The starting design was a nanobody that sat against Caenorhabditis elegans profilin-1 using all three CDR loops and part of its framework.

Target sequence: MSGWNAYIDTMTAAAPSIKRCAIVGAADGSVWARTEADNVFKASEEELKTFVALFNDVTQVPAKGADIEGVHYVVPRTEESLIFGKKENTGFFAVKTKSAVLIAVYEGPNEVAAQVRKAVESMQTYLNNAGY

Starting nanobody: EVQLVESGGGLVQPGGSLTLSCAASGFTFDNYALAWYRQAPGKKRELVAGISSGGSTVYMDSVKGRFTISRDNAKNSVYLQMNSLRAEDTAVYYCAAPSPPPEGYGFDYWGQGTLVTVSS

Co-folded model of the target and the binder:
Amino acid sequence: MSGWNAYIDTMTAAAPSIKRCAIVGAADGSVWARTEADNVFKASEEELKTFVALFNDVTQVPAKGADIEGVHYVVPRTEESLIFGKKENTGFFAVKTKSAVLIAVYEGPNEVAAQVRKAVESMQTYLNNAGY
Amino acid sequence: EVQLVESGGGLVQPGGSLTLSCAASGFTFDNYALAWYRQAPGKKRELVAGISSGGSTVYMDSVKGRFTISRDNAKNSVYLQMNSLRAEDTAVYYCAAPSPPPEGYGFDYWGQGTLVTVSS
């Protein structure tokens, strides 16, 4: 099956600093694909449902922060379809498409964050253009 | 334009305390999370503490329980109370804020920094 797992592979290849990532349904947080094996994306169904609901009003997120994989991140700011967060030497970028939310968790210095954002936004554009 | 000005650094003995201040201007302070970073000689810059626009906080493990980040939105200021200082806390401390859209990767703007030296 080359379905949604191929998109996981594409994002991780585009930004090697991505440690874990997932594609989840925007309506309910259901996992369509995720990194597996040694780099399992370990967010619970309940946590993902809460997380994707943040996109219903991104302007509220910087006041509260965001939780992914049981880790609380400060959210410096948001954009219409983008939430990103920071904690220590780690961070995440999350973008919303028509049907999905793409989540990438990375580690490393700040210069790698640009690569991660570019990778998730490129996939966001691709999925939106494909109707997803 | 975003401006961040740190102050309050200095020389202090181990076990001592300092309060760092950061005055911010050029953006709607209330809507942004803010952070303190530090950089020791020969080391990469690291996030020390962050504070959300609503006041929730994160800390690096080595400072948790010793450092407290706070903000005063009326004064457009963020603070770092540093207690029980150790030699390893010696660094230049930077106040940090995010870039405005459409760019941004985290805390992208820094001030000039304020030096904290902890020496016996």

Numbering runs sequentially along each chain rather than following an antibody scheme. CDR1 lay on target Pro76 and Arg77, while CDR2 met target Pro62, Ala63 and the strand carrying His72 and Val74. CDR3 reached from that strand to the target helix bearing Arg117, and the framework covered target Lys87 and Glu88.

All structures and outcomes here were computed, and no affinity was measured. Each step mutated the current lead, the best-ranked nanobody so far.

## Step 1: Charges in all three loops

In Asp30Arg/Asn31Asp/Ser56Asp/Ser99Lys, only Ser99 had held a firm contact, a backbone hydrogen bond to target Arg77. Ser56 had grazed target Ala63, Lys64 and His72. The modelled interaction got stronger, and this became the current lead. Lys99 kept the backbone bond, and Asp56 gained a hydrogen bond to target His72. A carboxylate suits a histidine partner, so that bond may have helped, although its effect was not isolated.

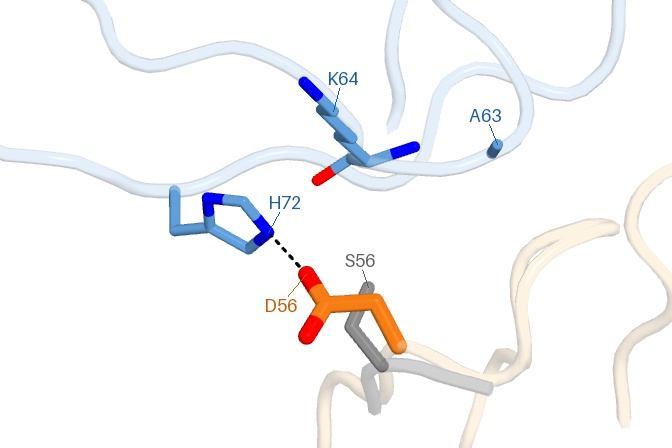
Ser56Asp is shown with the old side chain gray, the new one orange, and target Ala63, Lys64 and His72 blue. The close-ups each come from a single predicted structure, whose polar contacts are dashed; the discussion ignores those that don't recur across predictions.

## Step 2: Two CDR1 positions

Arg30Asp/Ala33Val changed one residue with no steady contact and an alanine that rested on target Pro76, bonding backbone to backbone. The variant ranked worse and was dropped. It could not be placed reliably on the target, perhaps because branched valine crowded that close backbone approach.

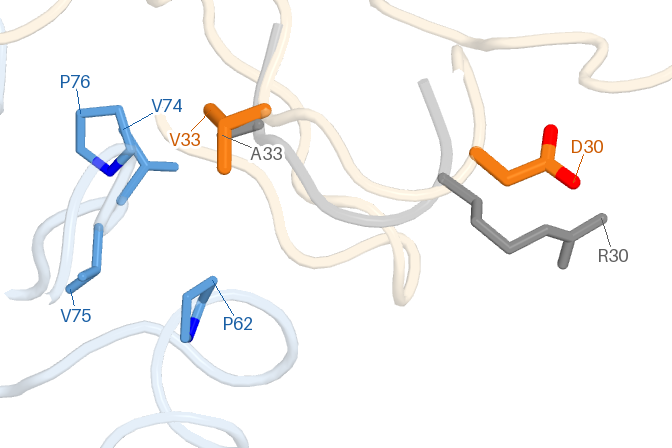
Ala33Val and Arg30Asp are shown with target Pro62, Val74, Val75 and Pro76.

## Step 3: Positions 30 and 57

Arg30Asp/Thr57Ile paired the same reversion with replacement of a threonine that brushed target His72. The modelled interaction became far weaker, so the lead stood. No dependable pose emerged, and the sparse original contacts did not explain why.

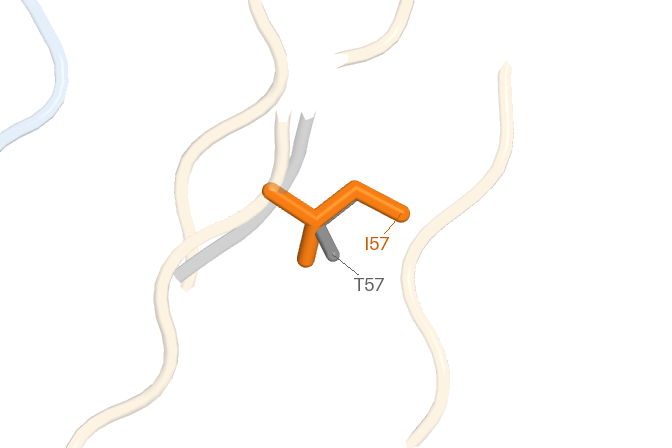
Thr57Ile is shown with no target residue close enough to draw.

## Step 4: The CDR2 serines

Ser52Gly/Ser53Pro replaced two hydrogen bond donors. Both serines had bonded to the backbone of target Ala63, and Ser53 also to that of target Pro62. The ranking hardly moved, and the lead was kept. Those bonds disappeared, but Pro53 rested against target Pro62, Asp56 against target His72, and Val58 against target Lys87. This packing may have offset both the missing bonds and the lost contact between Phe107 and target Lys86.

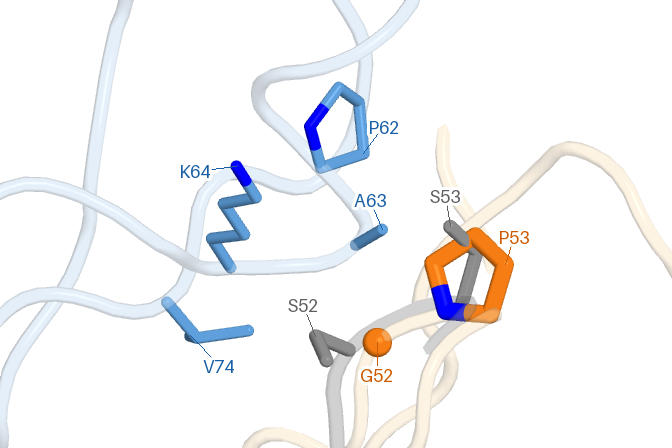
Ser52Gly and Ser53Pro appear beside target Pro62, Ala63, Lys64 and Val74.

## Step 5: Positions 30 and 101

Arg30Asp/Pro101Trp combined the reversion with a large aromatic in place of a proline lying against target Arg77 and Glu79. This design ranked far worse and was discarded. Its placement was uncertain, though added bulk or lost loop rigidity could have disturbed CDR3.

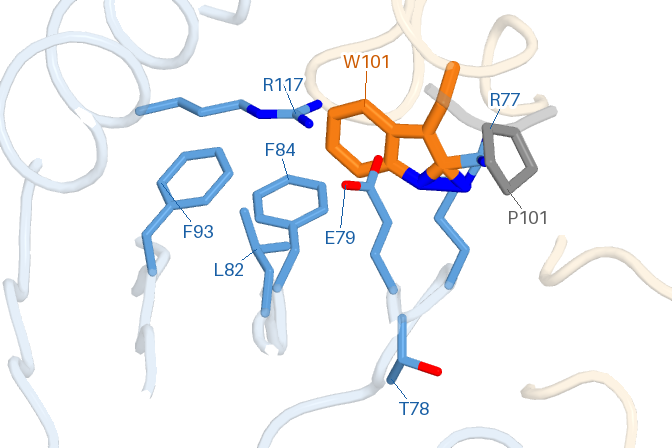
Pro101Trp is shown among target residues including Arg77, Glu79, Phe84 and Arg117.

## Step 6: CDR2 and CDR3 together

Before Ser52Gly/Pro100Glu/Tyr109Ser, Ser52 had bonded to the backbone of target Ala63, Pro100 had skimmed target Arg77, and Tyr109 had lacked a steady partner. A far stronger modelled interaction made this the current lead. None of the new residues made a firm contact, but Ser53 gained packing against target Pro62, and Asp56 against target His72. Glycine may have let CDR2 settle, and glutamate may have complemented the charge of target Arg77. The contacts alone did not explain so large a gain.

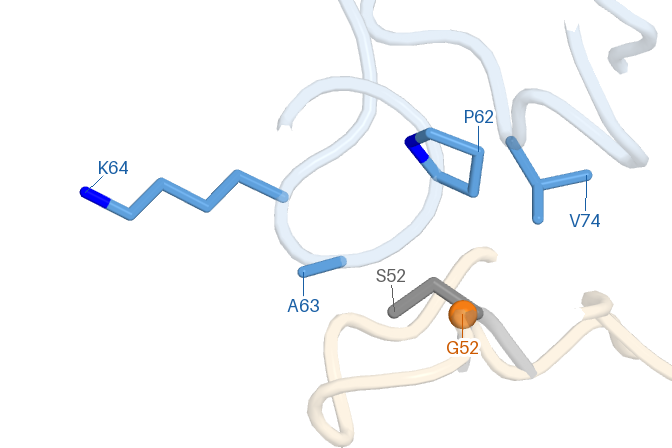
Ser52Gly is shown near target Pro62, Ala63, Lys64 and Val74.

## Step 7: Positions 56, 57 and 105

Asp56Leu/Thr57Gln/Tyr105Trp altered two patches. Asp56 had touched target Lys64 and bonded to target His72, which Thr57 grazed, while Tyr105 had covered target Ala113, Ala114 and Arg117. The result ranked far worse and was set aside, with no reliable pose. Leucine cannot make aspartate's side-chain hydrogen bond, and tryptophan may have fitted the helix poorly.

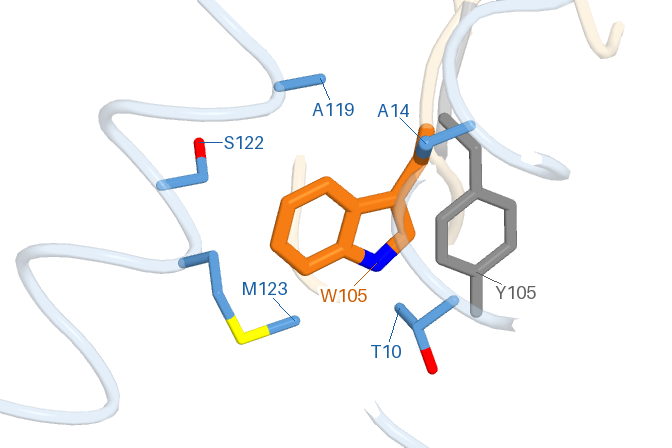
Tyr105Trp is shown with target Thr10, Ala14, Ala119, Ser122 and Met123, the parent binder overlaid on the variant.

## Step 8: Gly54 and four CDR3 positions

Gly54Asn/Pro101Thr/Pro102Asp/Tyr105Ile/Asp108Gln chiefly changed CDR3. There, Pro101 had touched target Arg77 and Glu79, Pro102 and Tyr105 had engaged target Arg117, and Asp108 had bonded to target Asn110. The modelled interaction weakened sharply, leaving the lead unchanged. No trustworthy pose remained, and losing two prolines may have loosened the loop, but no single mutation could be blamed.

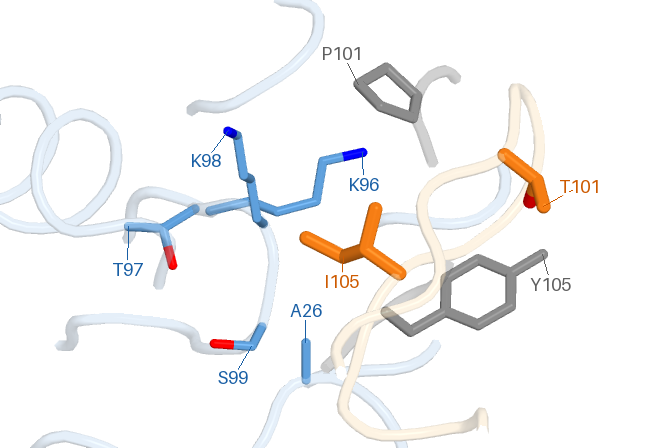
Tyr105Ile and Pro101Thr appear with target Ala26 and Lys96 through Ser99, the parent binder overlaid on the variant.

## Step 9: Five positions across the loops

Of the residues changed by Arg30Asp/Leu34Met/Gly55Asp/Val58Ile/Ser109Tyr, only Val58 had been well engaged, lying on target His72, Tyr73 and Val74. The variant ranked better and became the current lead. Ile58 exchanged contact with target His72 for Lys87, plausibly through its longer reach, while the other four made no firm contacts. The source of the gain was unclear, but Asp30 was tolerated here, pointing to its partner mutations in steps 2, 3 and 5.

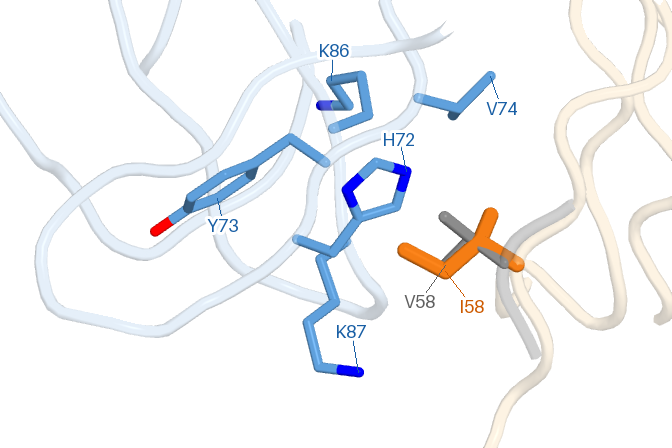
Val58Ile is shown against target His72, Tyr73, Val74, Lys86 and Lys87.

## Step 10: Position 58 and two prolines

Ile58Val/Pro101Thr/Pro102Gly shortened the side chain on target Tyr73, Val74 and Lys87, and removed prolines contacting target Arg77, Glu79 and Arg117. The modelled interaction was about as strong as before, and the lead stayed. Thr101 lost steady contact, while the Gly102 backbone bonded to target Arg77. Binder Tyr59 gained a backbone bond and Asp61 a salt bridge, both to target Lys87, possibly compensating.

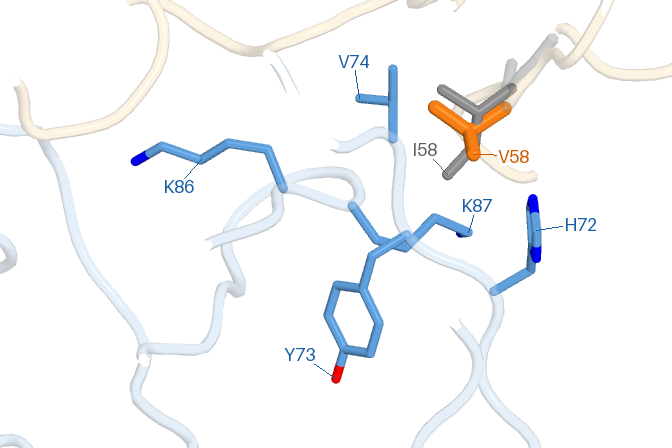
Ile58Val appears with target His72, Tyr73, Val74, Lys86 and Lys87.

## Step 11: Three aromatic substitutions

Tyr32Phe/Ser53Trp/Lys99Trp changed two residues contacting target Arg77 and the serine bonded to target Pro62 and Ala63. It ranked far worse and was not kept. The complex could not be modelled with confidence. Tryptophan may have been too large for the close approach at position 53, though the other mutations could also have contributed.

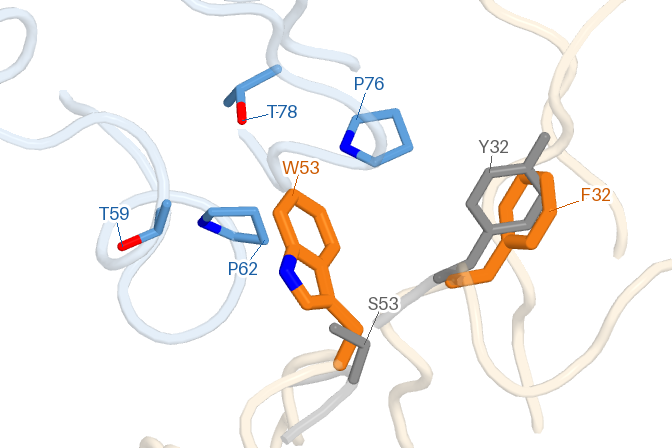
Ser53Trp and Tyr32Phe appear with target Thr59, Pro62, Pro76 and Thr78, the parent binder overlaid on the variant.

## Step 12: Positions 33, 55, 101 and 105

Ala33Met/Asp55Pro/Pro101Asn/Tyr105Ile replaced residues that had met, respectively, target Pro76, Ala63 (lightly), Arg77 and Glu79, and the Arg117 helix. The modelled interaction was much weaker, and the lead held. No pose was dependable. As in steps 2, 7 and 8, enlarging Ala33 or replacing Tyr105 was a plausible cause.

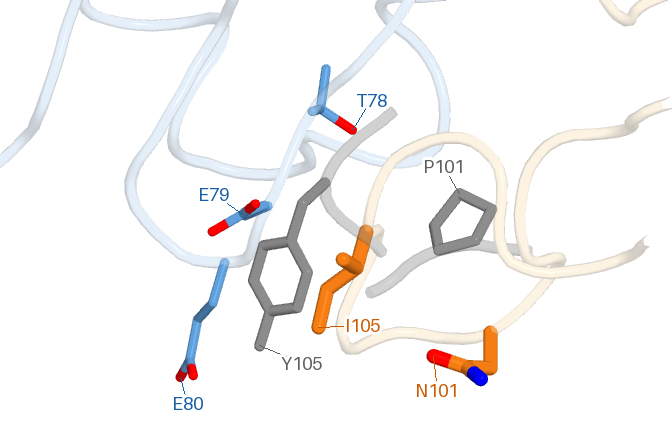
Tyr105Ile and Pro101Asn appear with target Thr78, Glu79 and Glu80, the parent binder overlaid on the variant.

## Step 13: Position 31 and the CDR2 flanks

In Asp31Thr/Ile51Val/Ile58Val/Tyr59Phe, Ile58 had lain on target Tyr73, Val74 and Lys87, while the others had made only glancing contacts. The design ranked slightly better and was carried forward. Val58 added target His72, the Phe59 backbone bonded to target Lys87, and binder Asp61 formed a salt bridge with that lysine. Both Lys87 bonds had also accompanied valine in step 10, suggesting that the shorter side chain allowed a closer approach.

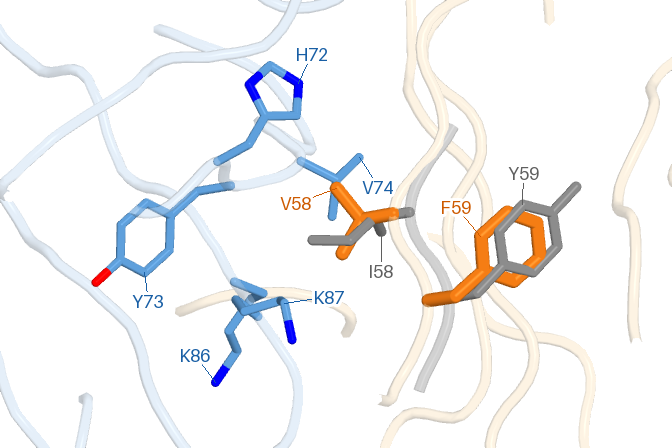
Ile58Val and Tyr59Phe are shown with target His72, Tyr73, Val74, Lys86 and Lys87.

## Step 14: Positions 53 and 59

Ser53Pro/Phe59Tyr changed the serine bonded to target Pro62 and Ala63 and the phenylalanine whose backbone held target Lys87. The ranking was essentially level, so the lead remained. Tyr59 kept its bond, although binder Asp108 lost its bond to target Asn110. Pro53, lacking a donor, simply nestled against target Pro62 and Ala63, apparently an even trade.

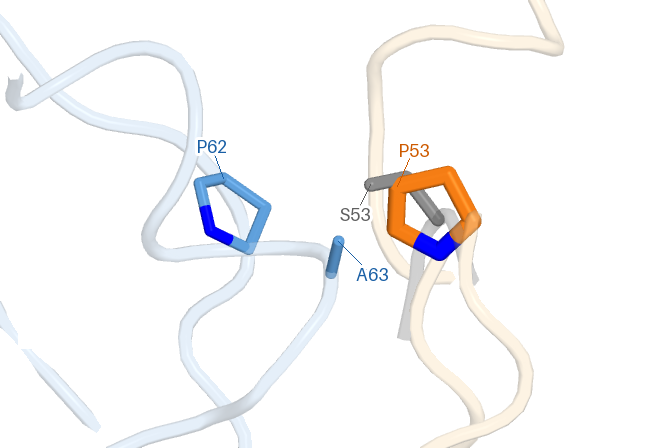
Ser53Pro is shown beside target Pro62 and Ala63.

## Step 15: Positions 31, 53 and 59

Thr31Ile/Ser53Thr/Phe59Tyr altered the same two residues and a threonine that brushed target Pro62. With little change in the modelled interaction, the variant was not adopted. Ile31 had no steady partner, and Tyr59 retained its backbone bond. Thr53 reproduced serine's contacts, probably because it also carries a hydroxyl.

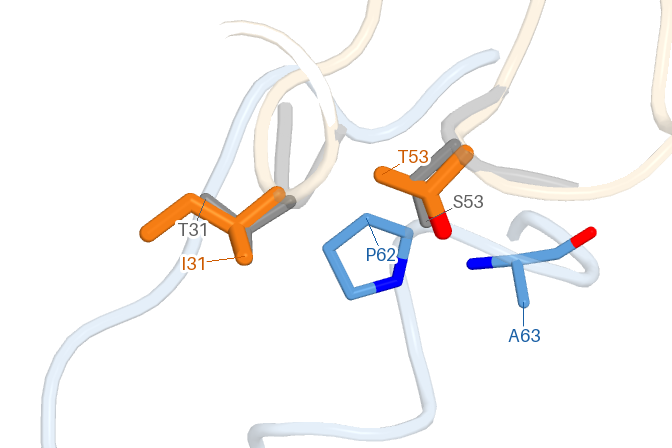
Ser53Thr and Thr31Ile appear with target Pro62 and Ala63.

## Step 16: Positions 30 and 59

Asp30Asn/Phe59Tyr neutralized a residue without steady contacts and added a hydroxyl to the one bonded to target Lys87. It ranked about the same, and the lead was retained. Neither position changed its contacts, consistent with a backbone bond indifferent to the ring's hydroxyl.

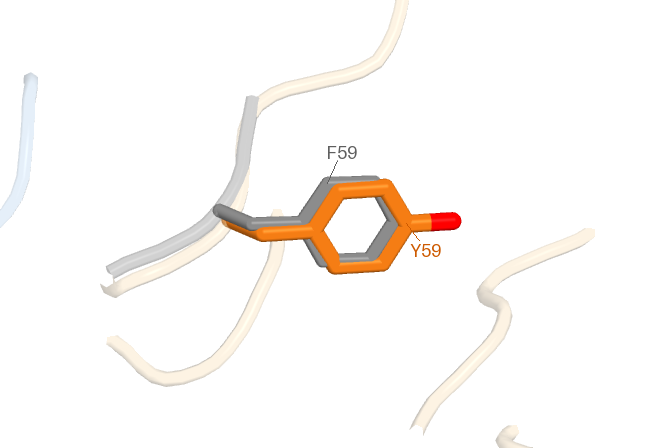
Phe59Tyr is shown with no target residue near enough to draw.

## Step 17: Positions 33, 102 and 107

Ala33Met/Pro102Gln/Phe107Glu changed residues with backbone bonds to target Pro76, Arg117 and Asn110, respectively. Phe107 had also covered target Val74, Pro76 and Lys86. The modelled interaction got far weaker, and the variant was rejected. It had no reliable placement. Putting a charge on a largely nonpolar patch was probably costly, as crowding at position 33 may have been.

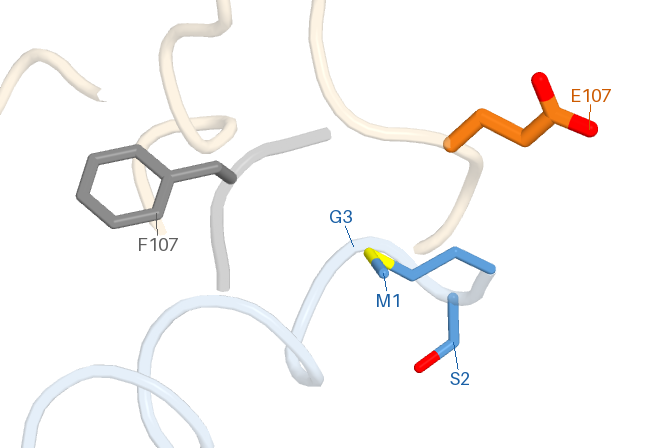
Phe107Glu appears with target Met1, Ser2 and Gly3, the parent binder overlaid on the variant.

## What the predictions favored

The best design came from step 13. It ranked far better than the start and had a confidently predicted interface.

Final nanobody: EVQLVESGGGLVQPGGSLTLSCAASGFTFDTYAMAWYRQAPGKKRELVAGVGSGDDTVFMDSVKGRFTISRDNAKNSVYLQMNSLRAEDTAVYYCAAPKEPPEGYGFDYWGQGTLVTVSS

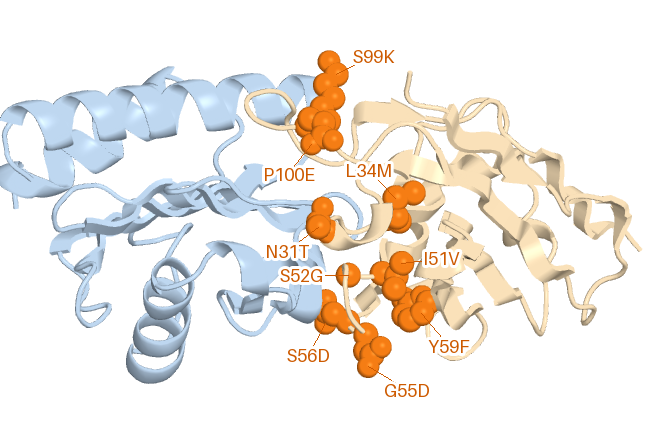
The final complex is shown with the target pale blue, the binder pale orange, and side chains that differ from the start as orange spheres.

The predictions favored keeping a small Ala33 against target Pro76, a nonpolar Phe107 over target Val74 and Pro76, and Tyr105 on the Arg117 helix, with Tyr32 and CDR3 surrounding target Arg77. In CDR2 they favored a hydrogen bond acceptor, Asp56, beside target His72, and valine or isoleucine at 58. The backbone of binder residue 59 and the carboxylate of Asp61 held target Lys87. Binder Gly52 and Glu100 arrived with the largest gain, though neither was tested alone.

Binder position 53 accepted serine, threonine or proline, position 59 took tyrosine or phenylalanine, and positions 30 and 31 were permissive. The predictions disfavored designs that enlarged Ala33, put tryptophan at 53 or 101, replaced Asp56, Thr57 or Tyr105, or charged position 107. Because each of those mutations came with others, these individual preferences remained inferences.